# Editing an antibody Fv against a Nitrosomonas toxin

The starting design is an antibody Fv that sits across a helix of a Nitrosomonas toxin and the loop that follows it. All that is said here about binding, structures and outcomes alike, comes from computed predictions and not from measurement.

Target sequence: MPRFIVAPRAREDIKKIGRYTRKKWGGKQSDKYLRGLEQRFQWLTDNPRIGSNRDEIKEGYHSFLYEKHTVFYTVTTNGDVNIIGIVGPGQSLNKYFN

Starting design: VH: EVQLVQSGAEVKKPGASVKVSCKASGYTDDLPKTYWVRQAPGQGLEWIGEIITDENKTNFNEKFKSRATLTVDTSTSTAYLELSSLRSEDTAVYYCARGPGGRYWGQGTLVTVSS VL: DIQMTQSPSSLSASVGDRVTITCKASQNIYSFLAWFQQKPGKAPKGLIRSASTLLSGVPSRFSGSGSGTDFTLTISSLQPEDFATYYCQQRYDYPLTFGQGTKVEIK

Predicted structure:
């Protein structure tokens, strides 16, 4: 039973990453990249403070780097990990969140 | 299946350093984090710290931060704990662990610090 | 630091008994708690993560419950191989502290 929740926006971010990586590197490398990303989500359910504090964006926000992407998440009041967004190297954090 | 094999027992004098290795074998692509825990004779478990390979990031128990160094050699799938300025109270079995919830553990390395 | 206090420190039980071990955190750790088993001369073994999720290969007689500050490990029917020391560990905030342990001995 998963203990992380992927928000709708983050789900769309993952789909975009999958399309980009599949086109650029092929299906095998894309699947490996996405599998690694999901495994990183599992690590958050084991130890949620492993990521960096990002309260400057919004109170309670955290992030971690996975390869070329920065994953943003929160811990809900129920103790679940909410994956709120995934931002690539060329994207503006201000535009993404504001 | 993942196996963690640690280096052998060490006897050190106060003031010396020790470097404990932890080699992972089996399929390990998705295990980016190694934890270190120690256990003094007859005592409980004490978390030392961890290293996250992908980010080259470490988190330490403040007690060890000034004396401990964690590294990983990805080409050999080997993690290292180095502890300097050893004291007699550092006598313990040192363990490495990997996997969510501490699924995989090394066999332990006894470090004895005595005059 | 978040302190983890286990109860009892030791207990004696017979094969077939239901055993309950508690772990209390000094502050809210939600469900970020793991349970470990350690036999004499052996490395610890992970049993449960996230308070209630059994690790692969762990017998179903082990269960974990609780959230917030109060947590319980239950062994529904104690087996000979279950005589060991059990530790909880909070994984919510650094440092990732362990409880002092609970030794389960044969009666």

Residues are numbered sequentially along each chain, not by an antibody numbering scheme.

The heavy chain covers the target's Trp43 and Ile50 and forms a salt bridge from its Asp54 to target Arg40. The light chain takes the end of the helix and the start of the loop: its Arg91 pairs with target Asp46, while its Tyr92, Asp93 and Tyr94 gather around target Arg49. Light-chain Tyr30 and Phe32 extend the footprint toward the target's Gly79 and Pro48.

## Step 1

Heavy-chain Glu50Lys and Gly99Thr together score far below the starting design. Glu50 only grazes the target's Asn47 and Ile50, as Gly99 does its Trp43, and the variant cannot be placed with confidence. Reversing a charge or adding a branched side chain may disturb the antibody's own loops, but these faint contacts do not explain the loss.

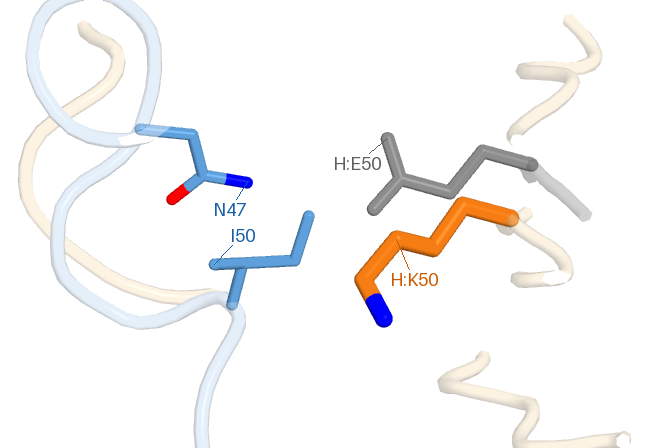
Heavy-chain Glu50Lys near target Asn47 and Ile50, with the old side chain in gray, the new one in orange and target residues in blue. Only one of the repeated predictions is pictured each time, with dashes for its possible hydrogen bonds; a bond that most other predictions lack is treated as absent in the text.

## Step 2

Heavy-chain Asp30Glu is predicted to be harmless, though no gain, and the starting design remains the current lead. Asp30 rests against target Gln39 and hydrogen bonds to it, whereas the longer glutamate finds no lasting partner. That bond seems to contribute little.

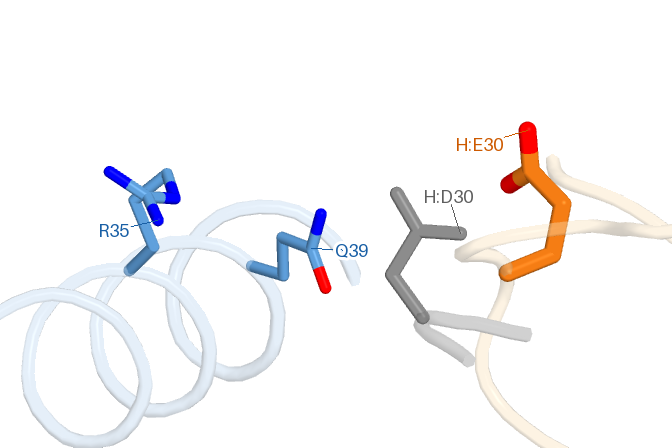
Heavy-chain Asp30Glu beside target Arg35 and Gln39.

## Step 3

Light-chain Tyr30Asn scores far below the current lead. The tyrosine lies against the target's Thr77 and Gly79, and with asparagine the pose becomes uncertain. A broad ring can cover the exposed backbone around a glycine, which a small amide probably does less well.

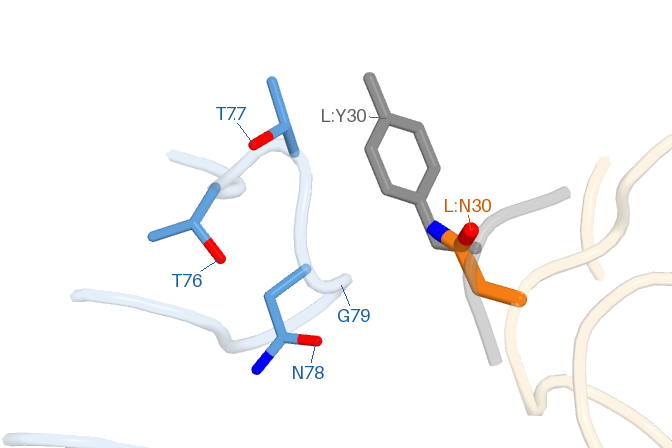
Light-chain Tyr30Asn against the target stretch from Thr76 to Gly79.

## Step 4

The pair of light-chain edits Arg49Lys and Tyr94Phe is predicted to be harmful. In the current lead, this framework arginine hydrogen bonds to target Thr45, while Tyr94 bonds to target Asn47 and leans on target Arg49. Lysine has less reach than arginine and phenylalanine lacks the hydroxyl, so either edit could cost a bond, but the variant gives no reliable pose to check.

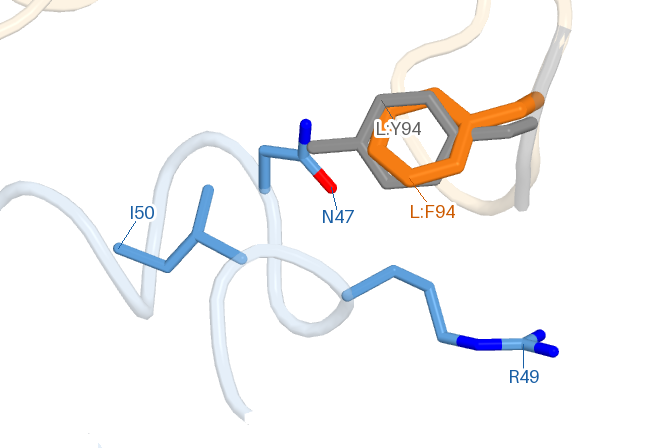
Light-chain Tyr94Phe with target Asn47, Arg49 and Ile50.

## Step 5

Heavy-chain Lys33Leu with Pro100Phe scores above the current lead, and both edits are carried forward. In CDR-H1, Lys33 lies on the target's Trp43 and Ile50; leucine keeps the Ile50 contact without bringing a charge to that greasy patch. In CDR-H3, phenylalanine extends the proline's contact with Trp43 to target Gln42. Better hydrophobic cover is a plausible reason, though the credit belongs to the pair.

Elsewhere, light-chain Arg49 gains a salt bridge to target Asp46, and heavy-chain Asp30 loses its bond to target Gln39.

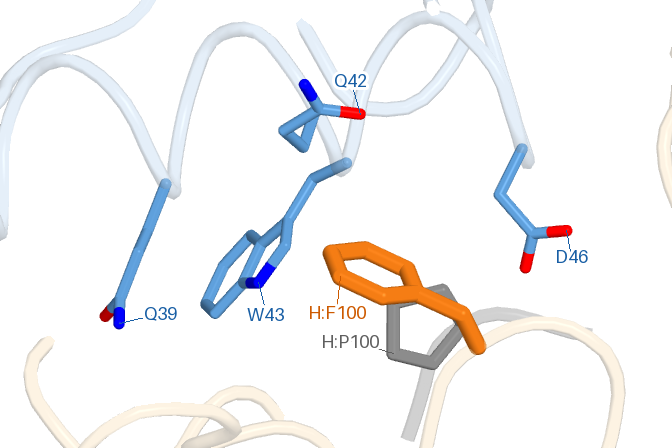
Heavy-chain Pro100Phe beside target Gln39, Gln42, Trp43 and Asp46.

## Step 6

Light-chain Ser50Tyr and Tyr94Gly score level with the current lead and are not kept. Ser50 hydrogen bonds to the backbone of target Thr45; tyrosine instead bonds to the backbone of target Gly79 and meets target Arg3. Gly94 gives up the contacts with the target's Asn47 and Arg49, while heavy-chain Leu33 settles onto target Trp43. Gains and losses may cancel, or neither edit may matter much.

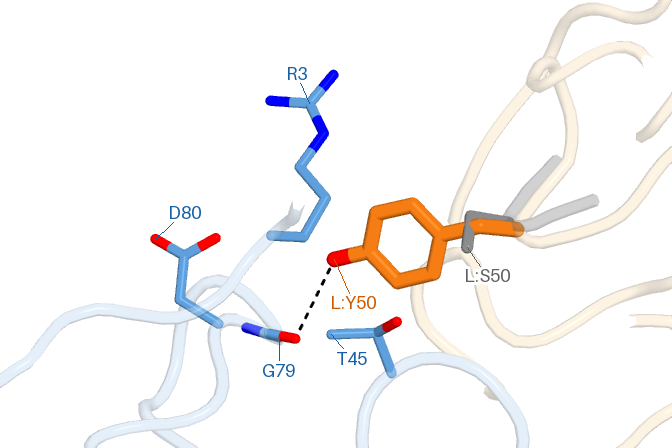
Light-chain Ser50Tyr among target Arg3, Thr45, Gly79 and Asp80.

## Step 7

Light-chain Tyr30Asn, now made on the lead from step 5, scores below it. Asparagine still touches target Gly79, as the tyrosine does, and light-chain Thr53 picks up target Met1. However, light-chain Arg49 loses its salt bridge to target Asp46, and light-chain Tyr92 leaves target Pro48. The ring may therefore help seat the light chain as a whole.

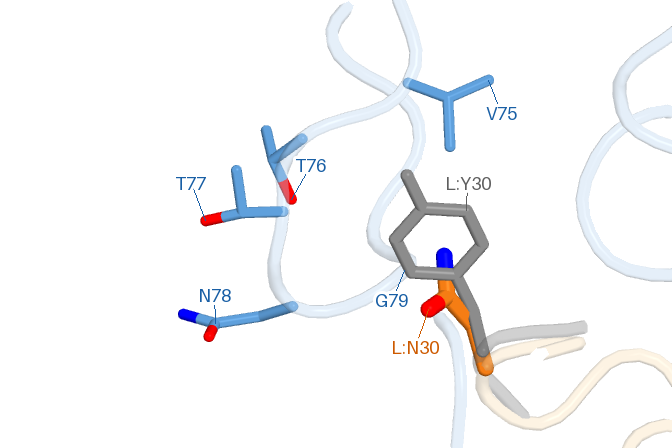
Light-chain Tyr30Asn alongside target residues Val75 to Gly79.

## Step 8

Heavy-chain Asp30Asn with Leu33Phe is predicted to be harmless but no better, so the current lead stands. Position 30 only brushes the target's Gln39 and Trp43 with either side chain. Phe33 adds Trp43 to the leucine's contact with target Ile50, and new contacts appear elsewhere, including a hydrogen bond from heavy-chain Lys57 to target Ser52. There seems to be room for a ring at position 33, with no evident reward.

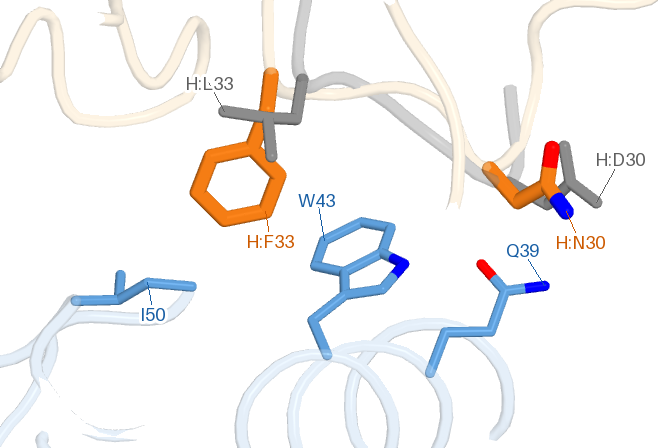
Heavy-chain Leu33Phe and Asp30Asn near target Gln39, Trp43 and Ile50.

## Step 9

Together, light-chain Tyr30Asp and Arg49Leu score far below the current lead. The first removes the ring from target Gly79; the second removes the side chain that hydrogen bonds to target Thr45 and pairs with target Asp46. No dependable pose emerges. The result fits the earlier losses at light-chain position 30, but the arginine's share cannot be separated.

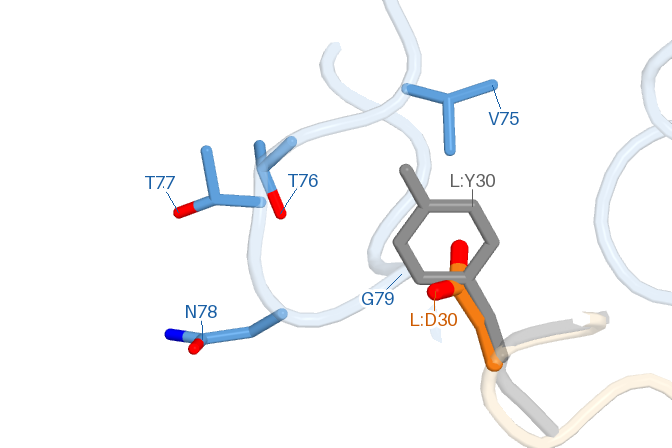
Light-chain Tyr30Asp, laid onto the earlier design's pose, next to target residues Val75 to Gly79.

## Step 10

Light-chain Phe32Tyr is predicted to be helpful and becomes the current lead. The phenylalanine in CDR-L1 sits against the target's Thr45, Pro48 and Val75. Tyrosine keeps Thr45 and Pro48, trades Val75 for Pro2 and Gly79, and hydrogen bonds to the Gly79 backbone. Only a hydroxyl has been added, so the gain most likely comes from giving a well-seated ring a polar anchor at its tip.

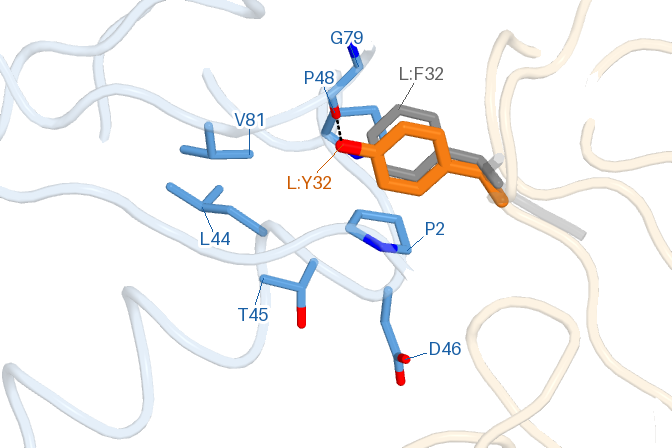
Light-chain Phe32Tyr surrounded by target Pro2, Thr45, Pro48 and Gly79.

## Step 11

With light-chain Asp93Ser and Leu96Tyr, the design scores below the current lead. Asp93 forms a salt bridge with target Arg49, which serine hardly reaches, and Tyr96 does no more than leucine to engage target Asn47. Nearby bonds rearrange: light-chain Arg91 swaps the backbone of target Asp46 for Asn47, and light-chain Tyr94 lets go of Asn47. The missing charge pair is a likely cost, though the bulkier residue at 96 could also contribute.

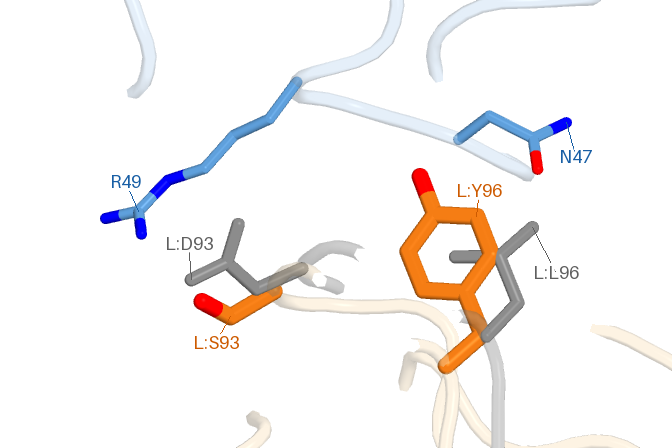
Light-chain Asp93Ser and Leu96Tyr with target Asn47 and Arg49.

## Step 12

Heavy-chain Pro32Phe and Gly101Lys leave the score about where it is, and the pair is not adopted. Proline scarcely meets target Arg40, whereas phenylalanine lies against both Arg40 and Trp43. Gly101 hydrogen bonds through its backbone to target Asp46; lysine loses that bond and, despite its opposite charge, forms no salt bridge in return. One edit may be offsetting the other.

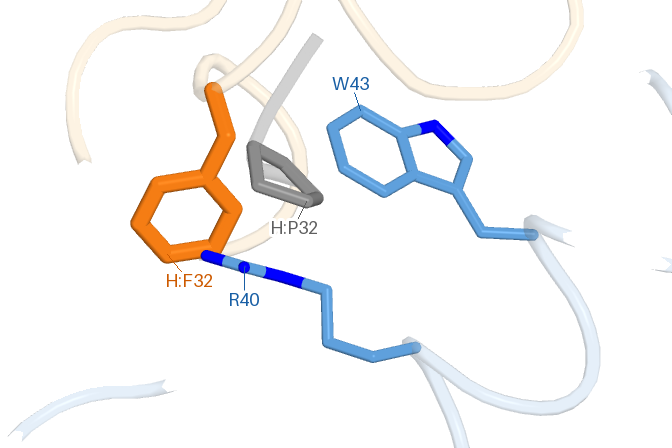
Heavy-chain Pro32Phe facing target Arg40 and Trp43.

## Step 13

Heavy-chain Pro32Phe, this time with Lys57Arg, scores above the current lead, and both edits are carried forward. Phe32 spans the target's Arg40, Trp43 and Ile50, a surface well suited to an aromatic ring. In CDR-H2, Arg57 keeps the lysine's hydrogen bond to the Ile50 backbone, rests on target Gly51 and turns a simple contact with target Ser52 into a hydrogen bond. The comparison with step 12 suggests that Gly101Lys is a handicap, that Arg57 helps, or both.

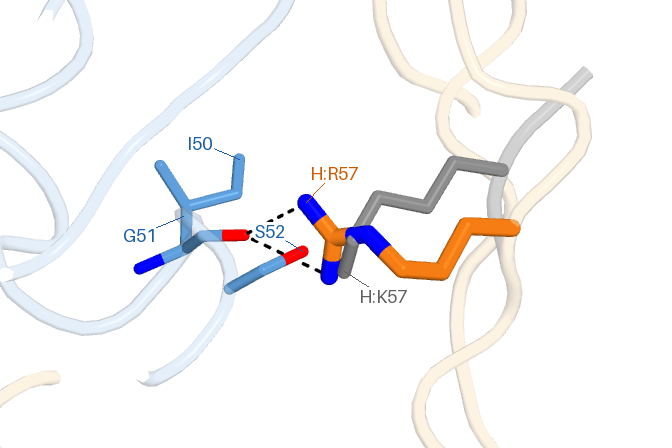
Heavy-chain Lys57Arg along target Ile50, Gly51 and Ser52.

## Step 14

Light-chain Tyr32Ser combined with Tyr94Gly is predicted to be very harmful. Serine retains a hydroxyl but lacks the ring that fills the space among the target's Pro2, Thr45, Pro48 and Gly79, and glycine has no side chain to offer target Asn47 and Arg49. The complex no longer takes a confident pose. Since Tyr94Gly is tolerated alongside Ser50Tyr in step 6, suspicion falls more on position 32.

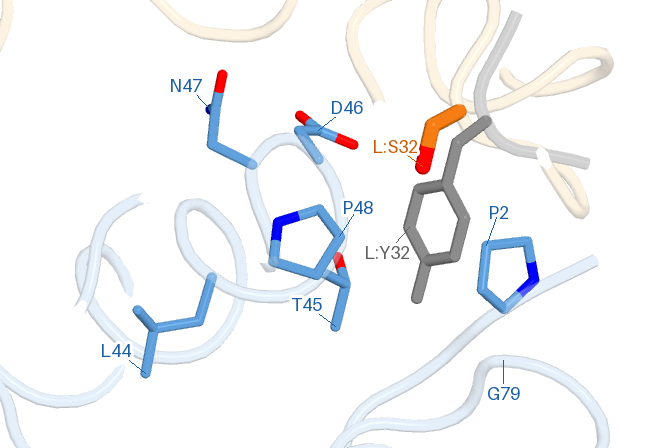
Light-chain Tyr32Ser near target Pro2, Thr45, Pro48 and Gly79.

## Step 15

Heavy-chain Arg57Asn and Phe100Trp score far below the current lead. The short asparagine loses the hydrogen bonds to the target's Ile50 and Ser52. Tryptophan meets target Gln42 and Trp43 just as phenylalanine does, but heavy-chain Leu33 comes away from Trp43, while light-chain Ser31 gains target Met1. Lost reach at 57 and crowding at 100 are both possible causes.

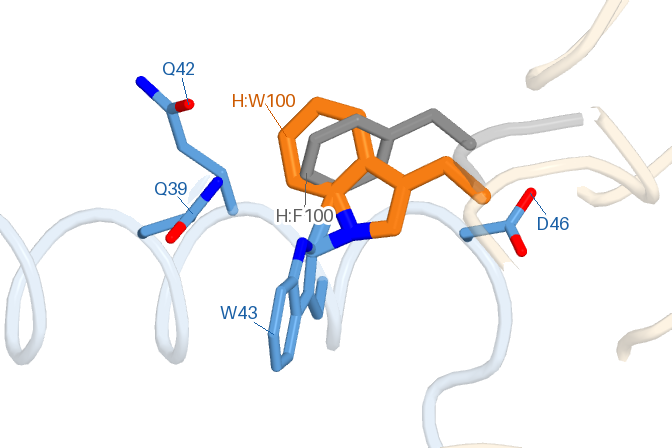
Heavy-chain Phe100Trp beside target Gln39, Gln42, Trp43 and Asp46.

## Step 16

Reverting with heavy-chain Arg57Lys is predicted to be harmless, and the current lead keeps its arginine. Lysine still bonds to the backbone of target Ile50 and touches target Ser52. The hydrogen bond to Ser52 passes to heavy-chain Glu55, and light-chain Tyr30 gains one to the backbone of target Thr77. Either long, basic side chain seems to serve, which points to Phe32 as the main source of the gain in step 13.

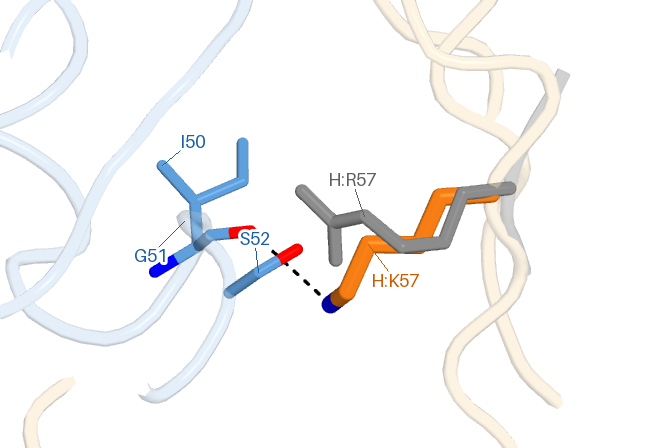
Heavy-chain Arg57Lys along target Ile50, Gly51 and Ser52.

## Step 17

Light-chain Ser31Leu scores about the same as the current lead and is left out. Serine touches target Pro2, and leucine reaches Met1 as well. The end of a chain is often mobile, which may be why covering more of it earns nothing.

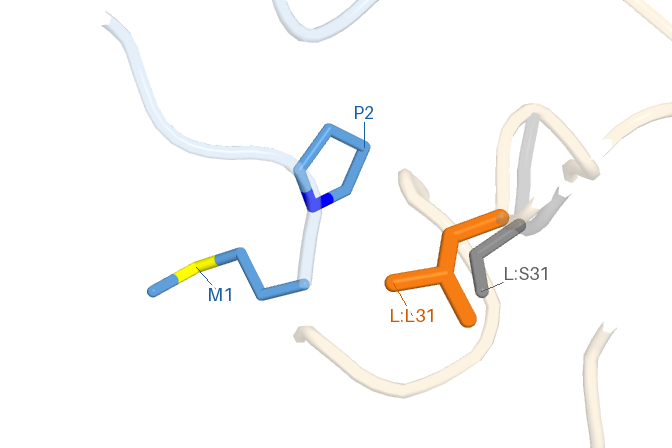
Light-chain Ser31Leu next to target Met1 and Pro2.

## Step 18

Light-chain Tyr32Met scores far below the current lead. Of the tyrosine's partners on the target, methionine keeps only Pro48, and the bond to the Gly79 backbone goes. Heavy-chain Gly101 also loses its bond to target Asp46, and light-chain Ser50 leaves the target's Pro2 and Thr45. New bonds from light-chain Ser50 to target Asp46 and from light-chain Tyr94 to the target Arg49 backbone do not compensate. Hydrophobicity alone appears insufficient here; the flat, rigid ring probably holds its neighbours in register.

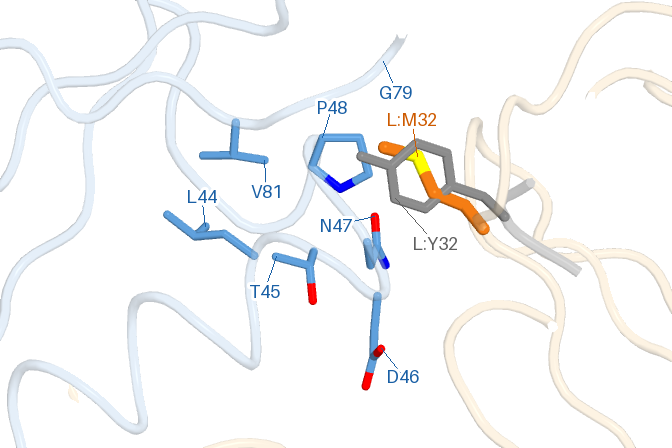
Light-chain Tyr32Met among target Thr45, Asp46, Pro48 and Gly79.

## The final design

The best design is the lead from step 13, which scores far above the start and has a confidently predicted interface. It carries heavy-chain Pro32Phe, Lys33Leu, Lys57Arg and Pro100Phe, together with light-chain Phe32Tyr.

Final design: VH: EVQLVQSGAEVKKPGASVKVSCKASGYTDDLFLTYWVRQAPGQGLEWIGEIITDENRTNFNEKFKSRATLTVDTSTSTAYLELSSLRSEDTAVYYCARGFGGRYWGQGTLVTVSS VL: DIQMTQSPSSLSASVGDRVTITCKASQNIYSYLAWFQQKPGKAPKGLIRSASTLLSGVPSRFSGSGSGTDFTLTISSLQPEDFATYYCQQRYDYPLTFGQGTKVEIK

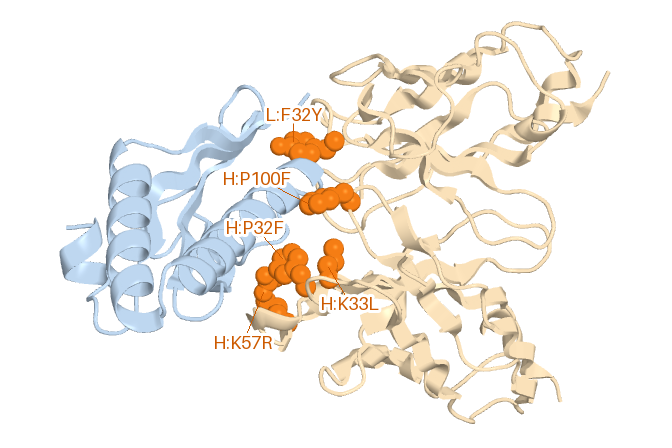
The whole final complex, with the target in pale blue, the binder in pale orange and the side chains that differ from the start as orange spheres.

## What this target wants

The predictions favor hydrophobic cover around the target's Trp43 and Ile50, supplied by heavy-chain Phe32, Phe100 and leucine or phenylalanine at 33. Beside that patch, the target loop from Ile50 to Ser52 appears to suit a long hydrogen-bond donor, arginine or lysine, at heavy-chain 57.

On the light chain, the clearest preference is for tyrosine at 32, with its ring on the target's Thr45 and Pro48 and its hydroxyl within reach of the Gly79 backbone. Tyrosine is also favored at 30. Charge pairs complete the modelled interface: light-chain Asp93 with target Arg49, light-chain Arg91 with target Asp46, and heavy-chain Asp54 with target Arg40, although none is tested by an edit of its own.

The predictions argue most directly against giving up the rings at light-chain 30 and 32. From paired edits, and so less certainly, they also discourage shortening heavy-chain 57, enlarging heavy-chain 100 to tryptophan, removing the charge at light-chain 93, or altering light-chain Arg49 and heavy-chain Glu50 and Gly99. Edits at the rim, by the target's Gln39 and Met1, bring no predicted gain.